# Designing a minibinder against a bacterial adenylyltransferase

A protein surface that mixes greasy side chains, charges and exposed backbone poses a problem of chemical bookkeeping. Covering hydrocarbon releases water and usually pays, but every polar group buried along the way needs a new partner. The site considered here, formed by helices and loops on a probable bacterial nicotinate-nucleotide adenylyltransferase, offered just such a mixture.

The target sequence, which may be a single domain of the enzyme: MTSIGIFGGSFNPPHVAHQLVALYVLETQAVDELWLVPVFEHPLGKKPAAPFEHRVEQCERLAASLPRTRVSRAEQESGEARTVDLLEWLHRQHPGTKFALVLGTDLNAERPQWKNFDRIQQLARLITVQRGGFTQGETNLVLPEVSSTHVRALLKSGGEVSHLVPREVLAAIRAARTYT

The starting minibinder, 66 residues long: MVEKKPVIVINKEEGSRLVVYVYSDGSIEVETEDKNGKYKKLLNLLEKIAKEYPEVFKEMYKRVKQ

Predicted structure:
Amino acid sequence: MTSIGIFGGSFNPPHVAHQLVALYVLETQAVDELWLVPVFEHPLGKKPAAPFEHRVEQCERLAASLPRTRVSRAEQESGEARTVDLLEWLHRQHPGTKFALVLGTDLNAERPQWKNFDRIQQLARLITVQRGGFTQGETNLVLPEVSSTHVRALLKSGGEVSHLVPREVLAAIRAARTYT
Amino acid sequence: MVEKKPVIVINKEEGSRLVVYVYSDGSIEVETEDKNGKYKKLLNLLEKIAKEYPEVFKEMYKRVKQ
Repeated sequence: MTSIGIFGGSFNPPHVAHQLVALYVLETQAVDELWLVPVFEHPLGKKPAAPFEHRVEQCERLAASLPRTRVSRAEQESGEARTVDLLEWLHRQHPGTKFALVLGTDLNAERPQWKNFDRIQQLARLITVQRGGFTQGETNLVLPEVSSTHVRALLKSGGEVSHLVPREVLAAIRAARTYT
Repeated sequence: MVEKKPVIVINKEEGSRLVVYVYSDGSIEVETEDKNGKYKKLLNLLEKIAKEYPEVFKEMYKRVKQ
């Protein structure tokens, strides 16, 4: 039976902390594949966000650097904005698949989850990535403090981001002139 | 003596173990009990990331208490 990890987020842009979380999940959480699922832009949204197609391409560049990782357009294809509805759609598209949902990082697009939380737990195993601190002897990851908001501010001001953003992701940003 | 802090710890039931330590300059040191080469590909990726992005690892260093 196939097990797929779902790493949802805005990825606006993806950066090295996303890369480290992905590697950690792939190594420690018993999933066959990891899917990066960028948030789809709502047509009536008010924020100036990078276009969905730009973020998909950036995610494709990140996924290429990782084992067993790909990008899914599931939010766009399903038309669903809530996590529970997306998971229901995913089960219909992939009968017999087990899903695991990556939660609890500032790297995710935090979705309101507690109004349907019981159902989400029925539909997916929950993977929590801790933000810091170790209990000795336990498997753990200390998350770096890298934020896409900070990366976007640097790009807009002409600052350097090559130390925060994987090279191929940055190449996609430059080619499309995202965040300028 | 230069202090190092653990930032990634992986323990598996069969006894394989990997610890990635970071120094304040973002450089890493890896400690592993990996007689079967289970972590070889992972280690290559981690070493590449640390070499290319030391500032990220410096932030991890700052996040580890004690």

The binder met the target with a strand and two helices. A script chose the mutations, and each candidate was built on the incumbent, the best design so far, and compared with it. Nothing was tested at the bench: all structures and binding effects came from computation.

## Along the binder's second helix

The first candidate changed binder Phe57 to Tyr. The phenylalanine had rested against the target's Leu20. Given this mutation, the model expected weaker binding. It could not place the candidate with confidence, so there were no new contacts to read. The added hydroxyl may have landed in greasy surroundings with no hydrogen-bond partner.

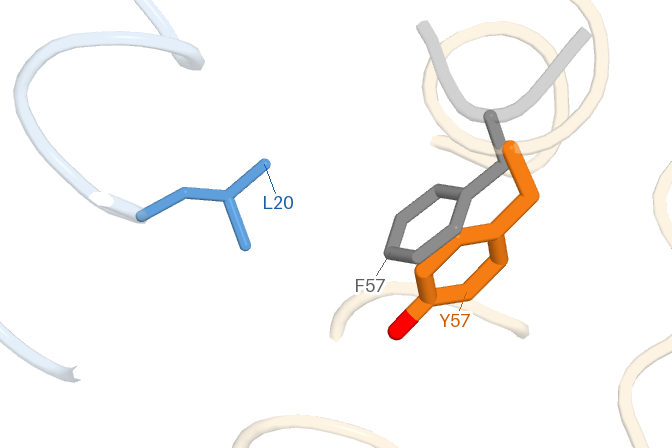
Phe57 to Tyr beside the target's Leu20, with the old side chain in gray, the new one in orange and target residues in blue. Dashes in these pictures mark polar contacts in a single prediction; some don't hold up in repeat predictions, and the text doesn't count them.

Next came Val56 to Glu, at a binder residue nestled among the target's Val16, Pro144, Val146 and Leu164. Predicted binding was severely impaired, and again no reliable bound structure emerged. A carboxylate is costly to strip of water, and these hydrocarbon neighbours presumably offered nothing in return.

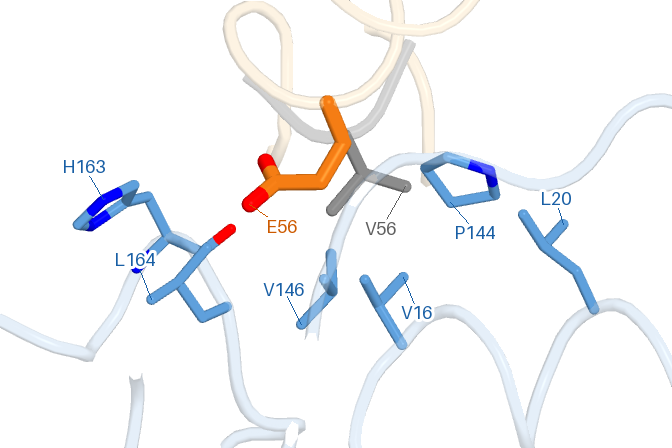
Val56 to Glu among the target's Val16, Pro144, Val146 and Leu164.

Binder Arg63 lay against the target's Glu145, formed a salt bridge with it and hydrogen-bonded to the backbone of Leu143. The model read Arg63 to Asn as probably a neutral change. Asparagine kept the backbone bond but gave up Glu145, suggesting that the salt bridge was worth little. The starting design remained the incumbent.

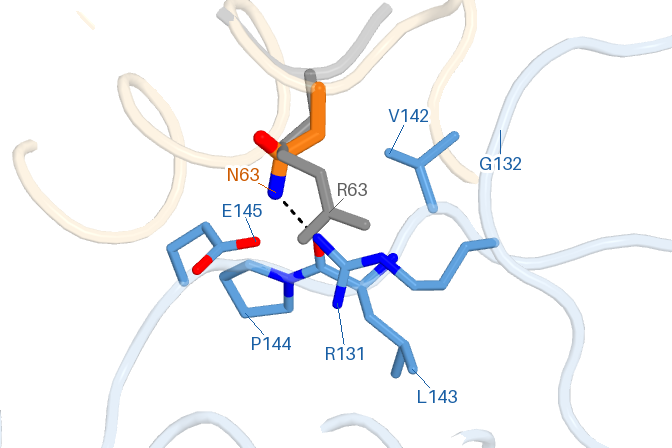
Arg63 to Asn near the target's Leu143 and Glu145.

Glu59 to Gln removed a charge from a binder residue that only grazed the target's Pro144 and Glu145. Predicted affinity improved, and this candidate became the incumbent. The glutamine merely brushed Glu145, while on the binder's strand Pro6 gained contact with the target's Phe134, and Val9 with its Glu138. Swapping an acid for an amide of similar size plausibly relieved repulsion from Glu145.

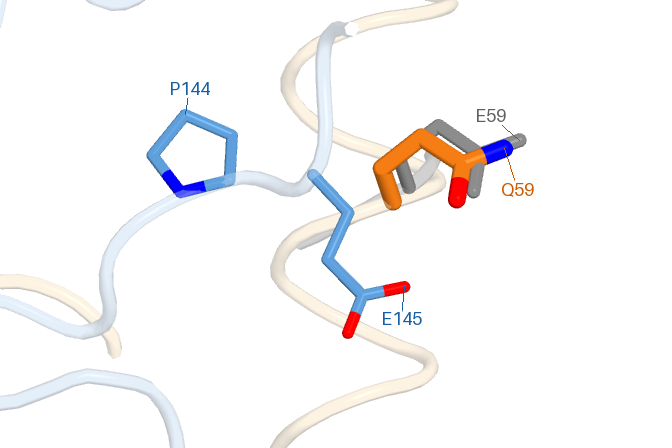
Glu59 to Gln beside the target's Pro144 and Glu145.

Just past the helix, Val64 to Asn altered a binder loop residue that leaned on the target's Val142. The model expected essentially unaltered binding, so the incumbent stayed. Asparagine made the same contact, perhaps because a position so near the chain's end could keep a polar group in water.

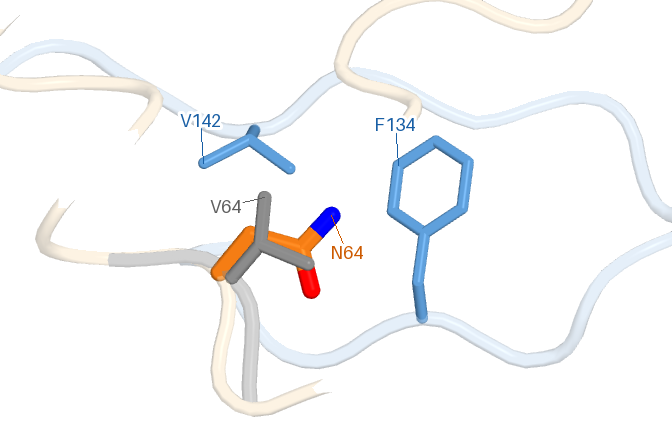
Val64 to Asn with the target's Phe134 and Val142.

## The first helix and the pairing strand

In the binder's first helix, Ile49 pressed against the target's Gln19 and Leu20. Under Ile49 to Val, binding was predicted to suffer badly. The shorter side chain lost both partners and hardly reached the target's Val16. Farther off, binder Val9 lost the target's Glu138, and binder Ile10 and Lys12 lost their packing and salt bridge, respectively, with its Glu27. Removing a single carbon seemed to unsettle how the whole binder sat.

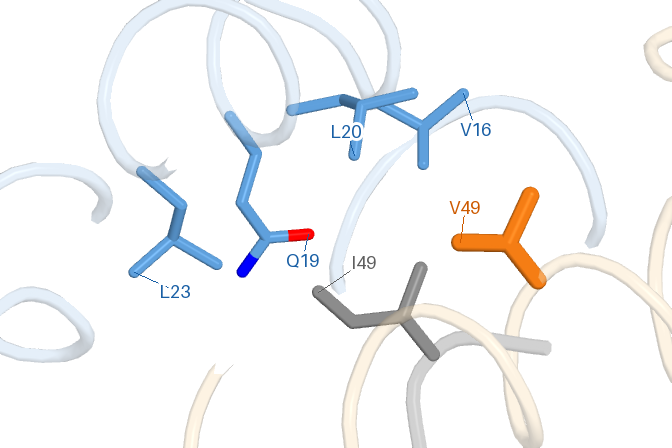
Ile49 to Val facing the target's Val16, Gln19, Leu20 and Leu23.

Val7 to Met came on the binder's strand, where the valine paired backbone to backbone with the target's Val142 and also packed against it. The model marked this as probably a much worse binder. The backbone hydrogen bond survived, but the packing vanished, as did the same Val9, Ile10 and Lys12 contacts lost in the previous candidate. Valine's compact, branched shape favors strands, and flexible methionine was likely a poor substitute.

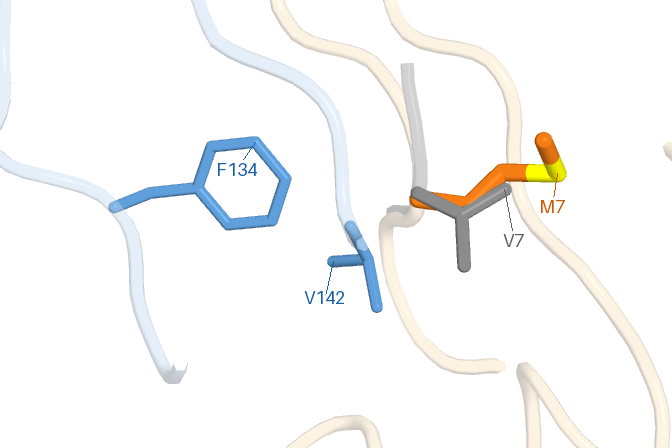
Val7 to Met next to the target's Phe134 and Val142.

## The second helix and the loop leading into it

Arg63 to Ser shortened a binder side chain that, in the incumbent, bridged to the target's Glu145 and hydrogen-bonded to the backbones of its Arg131 and Leu143. Predicted affinity stayed about level, and the mutation was not kept. Serine made only glancing contacts, while binder Lys12 gained a bond to the backbone of the target's Glu27. Even the backbone bonds at position 63 appeared dispensable, perhaps because water could replace them.

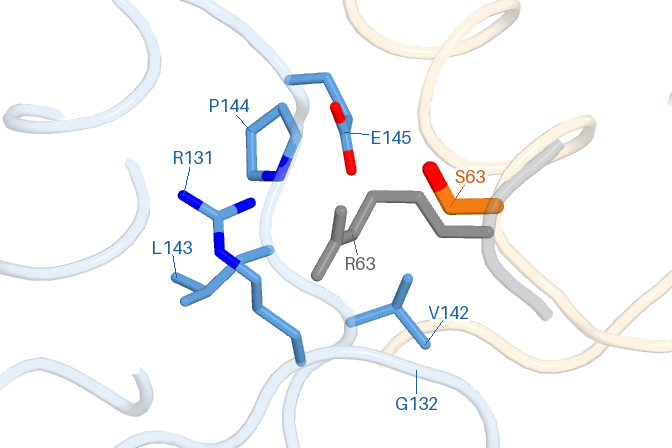
Arg63 to Ser near the target's Arg131, Leu143 and Glu145.

Between the binder's helices, Tyr53 touched the target's Val16, His163 and Pro166 and hydrogen-bonded to the backbone of Arg167. Given Tyr53 to Phe, the model expected stronger binding, and the incumbent now carried both Gln59 and Phe53.

The ring lost that hydrogen bond but added the target's Leu164 and Val165 to its neighbours. Binder Glu52 took up a bond to the Arg167 backbone, Lys12 gained one to the target's Glu27 backbone, and Glu55 let go of its His163. Without the hydroxyl, the ring probably settled more snugly, while Glu52 met the polar need.

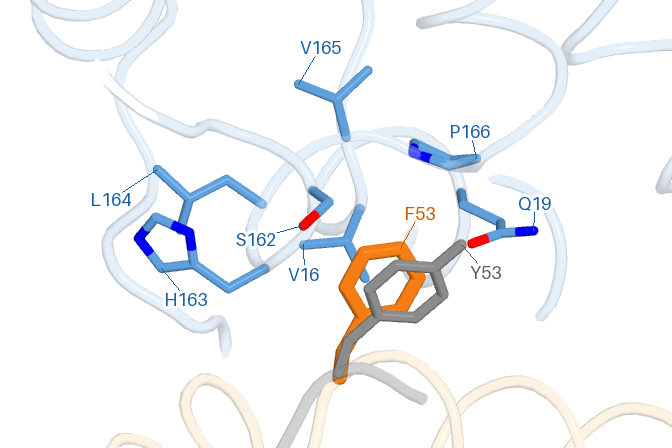
Tyr53 to Phe against the target's Val16 and its stretch from Ser162 to Pro166.

Arg63 to Lys followed. The binder's arginine still engaged the target's Leu143 and Glu145, but also sat near the like charge of its Arg131. Predicted binding was preserved, with no change of incumbent. Lysine kept the backbone bond and salt bridge, touched the target's Val142 and avoided the close approach to Arg131. With asparagine, serine and lysine all tolerated, this position apparently contributed little on balance.

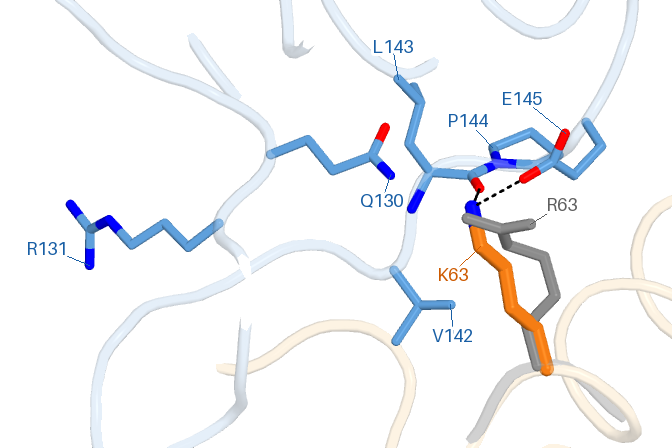
Arg63 to Lys with the target's Arg131, Val142, Leu143 and Glu145.

## The first helix opposite the target's Leu23 and Glu27

Binder Leu42 lay across the target's Leu23 and Glu27. Leu42 to Ala came out of the model as probably neutral and was not adopted. Alanine kept Glu27 but lost Leu23, which suggested that this packing was peripheral.

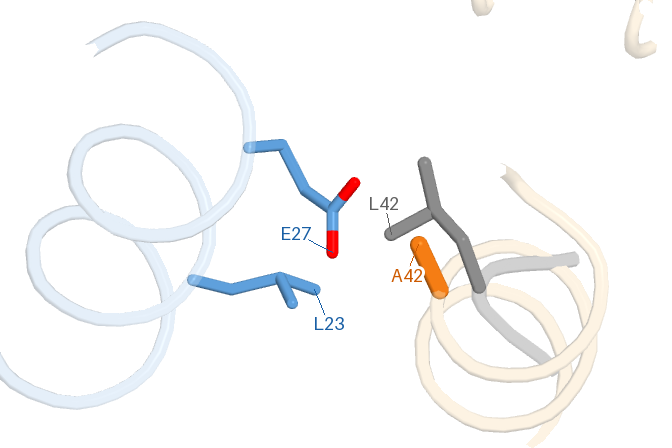
Leu42 to Ala opposite the target's Leu23 and Glu27.

Leu42 to Ile reshaped the same side chain without shrinking it. Predicted affinity was again much the same, and leucine stayed. Isoleucine retained both partners, and binder Lys41 picked up the target's Pro67. Neither bulk nor branching seemed to matter much here.

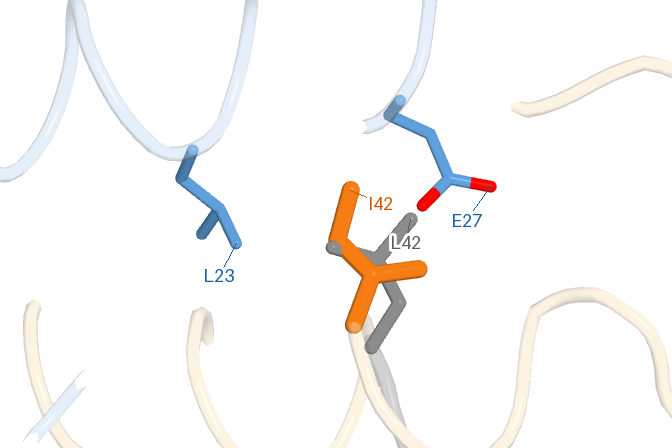
Leu42 to Ile opposite the target's Leu23 and Glu27.

## Around the turn between the helices

Phe53 to Met replaced the binder ring that sat against the target's Val16 and its run from His163 to Pro166. For this mutation, the model expected sharply diminished binding. Methionine kept most of those neighbours but lost Val165, while binder Glu52 lost its bond to the target's Arg167 and Val9 lost its Thr139.

New contacts from binder Leu45, Lys48 and Glu55, including a salt bridge from Lys48 to the target's Glu168, did not compensate. Since tyrosine had been workable and phenylalanine better, the patch probably wanted a rigid, flat ring as well as greasiness.

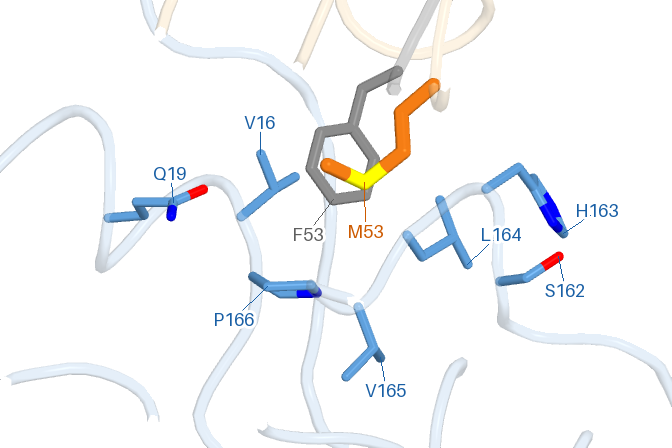
Phe53 to Met against the target's Val16 and its stretch from Ser162 to Pro166.

In the incumbent, binder Val56 touched the target's Val16 and Pro144. With Val56 to Pro, predicted binding was impaired. Proline kept both contacts and added the target's Val146, so the contacts did not explain the drop. Its constrained backbone and missing amide hydrogen may have strained the second helix.

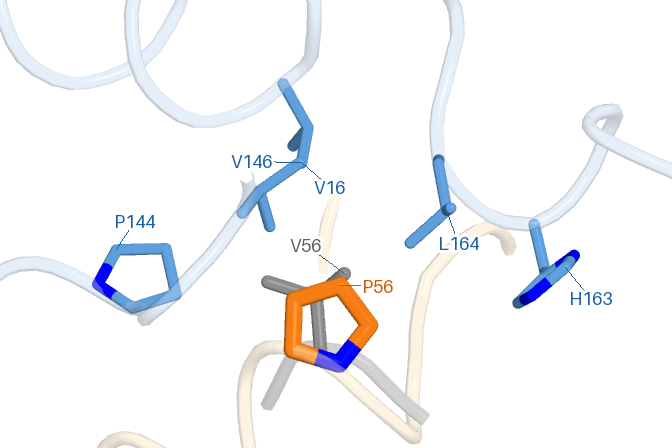
Val56 to Pro among the target's Val16, Pro144 and Val146.

Val56 to Ile offered those same target residues a slightly larger side chain. The model's verdict was little or no change, so valine remained. Isoleucine reproduced the contacts. Taken with glutamate and proline, this pointed to a site that accepted branched hydrocarbon but gained nothing from an extra carbon.

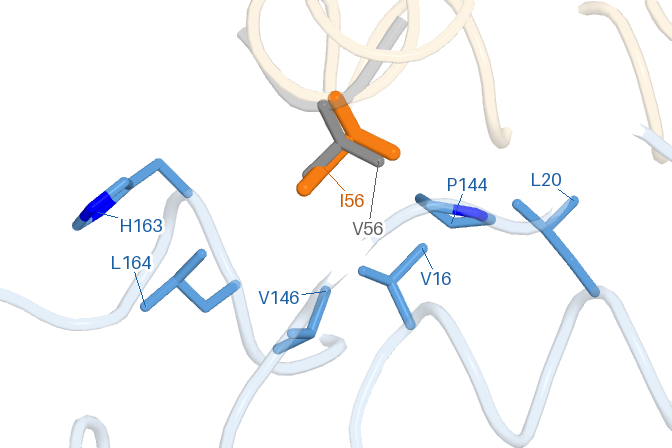
Val56 to Ile among the target's Val16, Leu20, Pro144 and Val146.

Glu52 to Val altered the end of the binder's first helix, where the glutamate hydrogen-bonded to the backbone of the target's Arg167. Predicted affinity was heavily compromised. Valine only skimmed the target's Ser162 and His163, while binder Val9 lost the target's Thr139 and Gln59 lost its Glu145. With the hydroxyl already gone from position 53, Glu52 was probably needed to satisfy that backbone, which valine's side chain could not do.

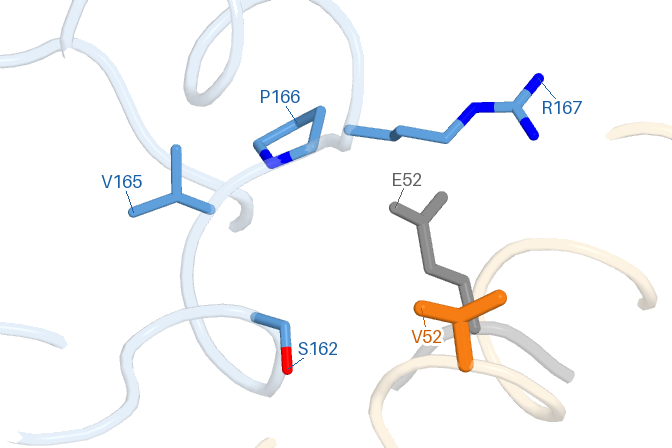
Glu52 to Val near the target's Ser162, Pro166 and Arg167.

## The first helix at position 43

Leu43 to His changed a binder residue that had no consistent contact with the target. Given this mutation, the model expected improved binding, and the candidate became the incumbent. Histidine made no lasting contact either, so the interface offered no direct explanation. An effect on the binder's own fold or surface was possible.

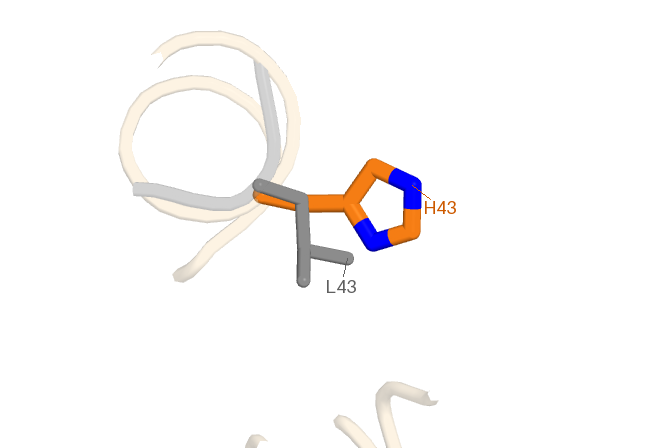
Leu43 to His, with no target residue close enough to be drawn.

## What the target wants

The best design overall carried Glu59 to Gln, Tyr53 to Phe and Leu43 to His. Its predicted binding was far better than that of the start, and its interface was modelled with confidence.

Its sequence: MVEKKPVIVINKEEGSRLVVYVYSDGSIEVETEDKNGKYKKLHNLLEKIAKEFPEVFKQMYKRVKQ

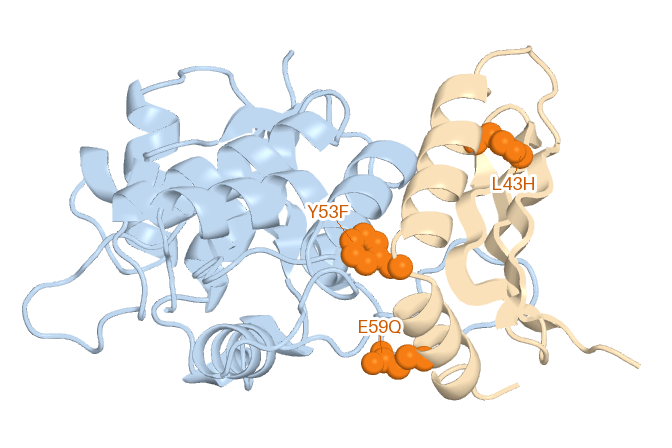
The whole final complex, with the target in pale blue, the binder in pale orange and the side chains that differ from the start as orange spheres.

The predictions favored a closely fitted hydrophobic core. On the binder, that meant isoleucine at 49 and phenylalanine at 57 against the target's Leu20, a plain aromatic ring at 53 against its Val16 and His163 to Pro166, and valine or isoleucine at 56 beside its Pro144. They also favored a strand pairing with the target's Asn140 and Val142, with compact valine at binder position 7.

Among polar groups, they favored binder Glu52 as a partner for the target's Arg167 backbone and neutral glutamine at 59 beside its Glu145. Histidine at 43 was preferred for reasons the contacts left open. Binder positions 42, 63 and 64 tolerated every substitution tried.

The changes to avoid, on these predictions, were a charge or proline at binder position 56, a hydroxyl on the ring at 53 or 57, a shorter side chain at 49, flexible methionine at 7 or 53, and loss of the hydrogen-bonding group at 52.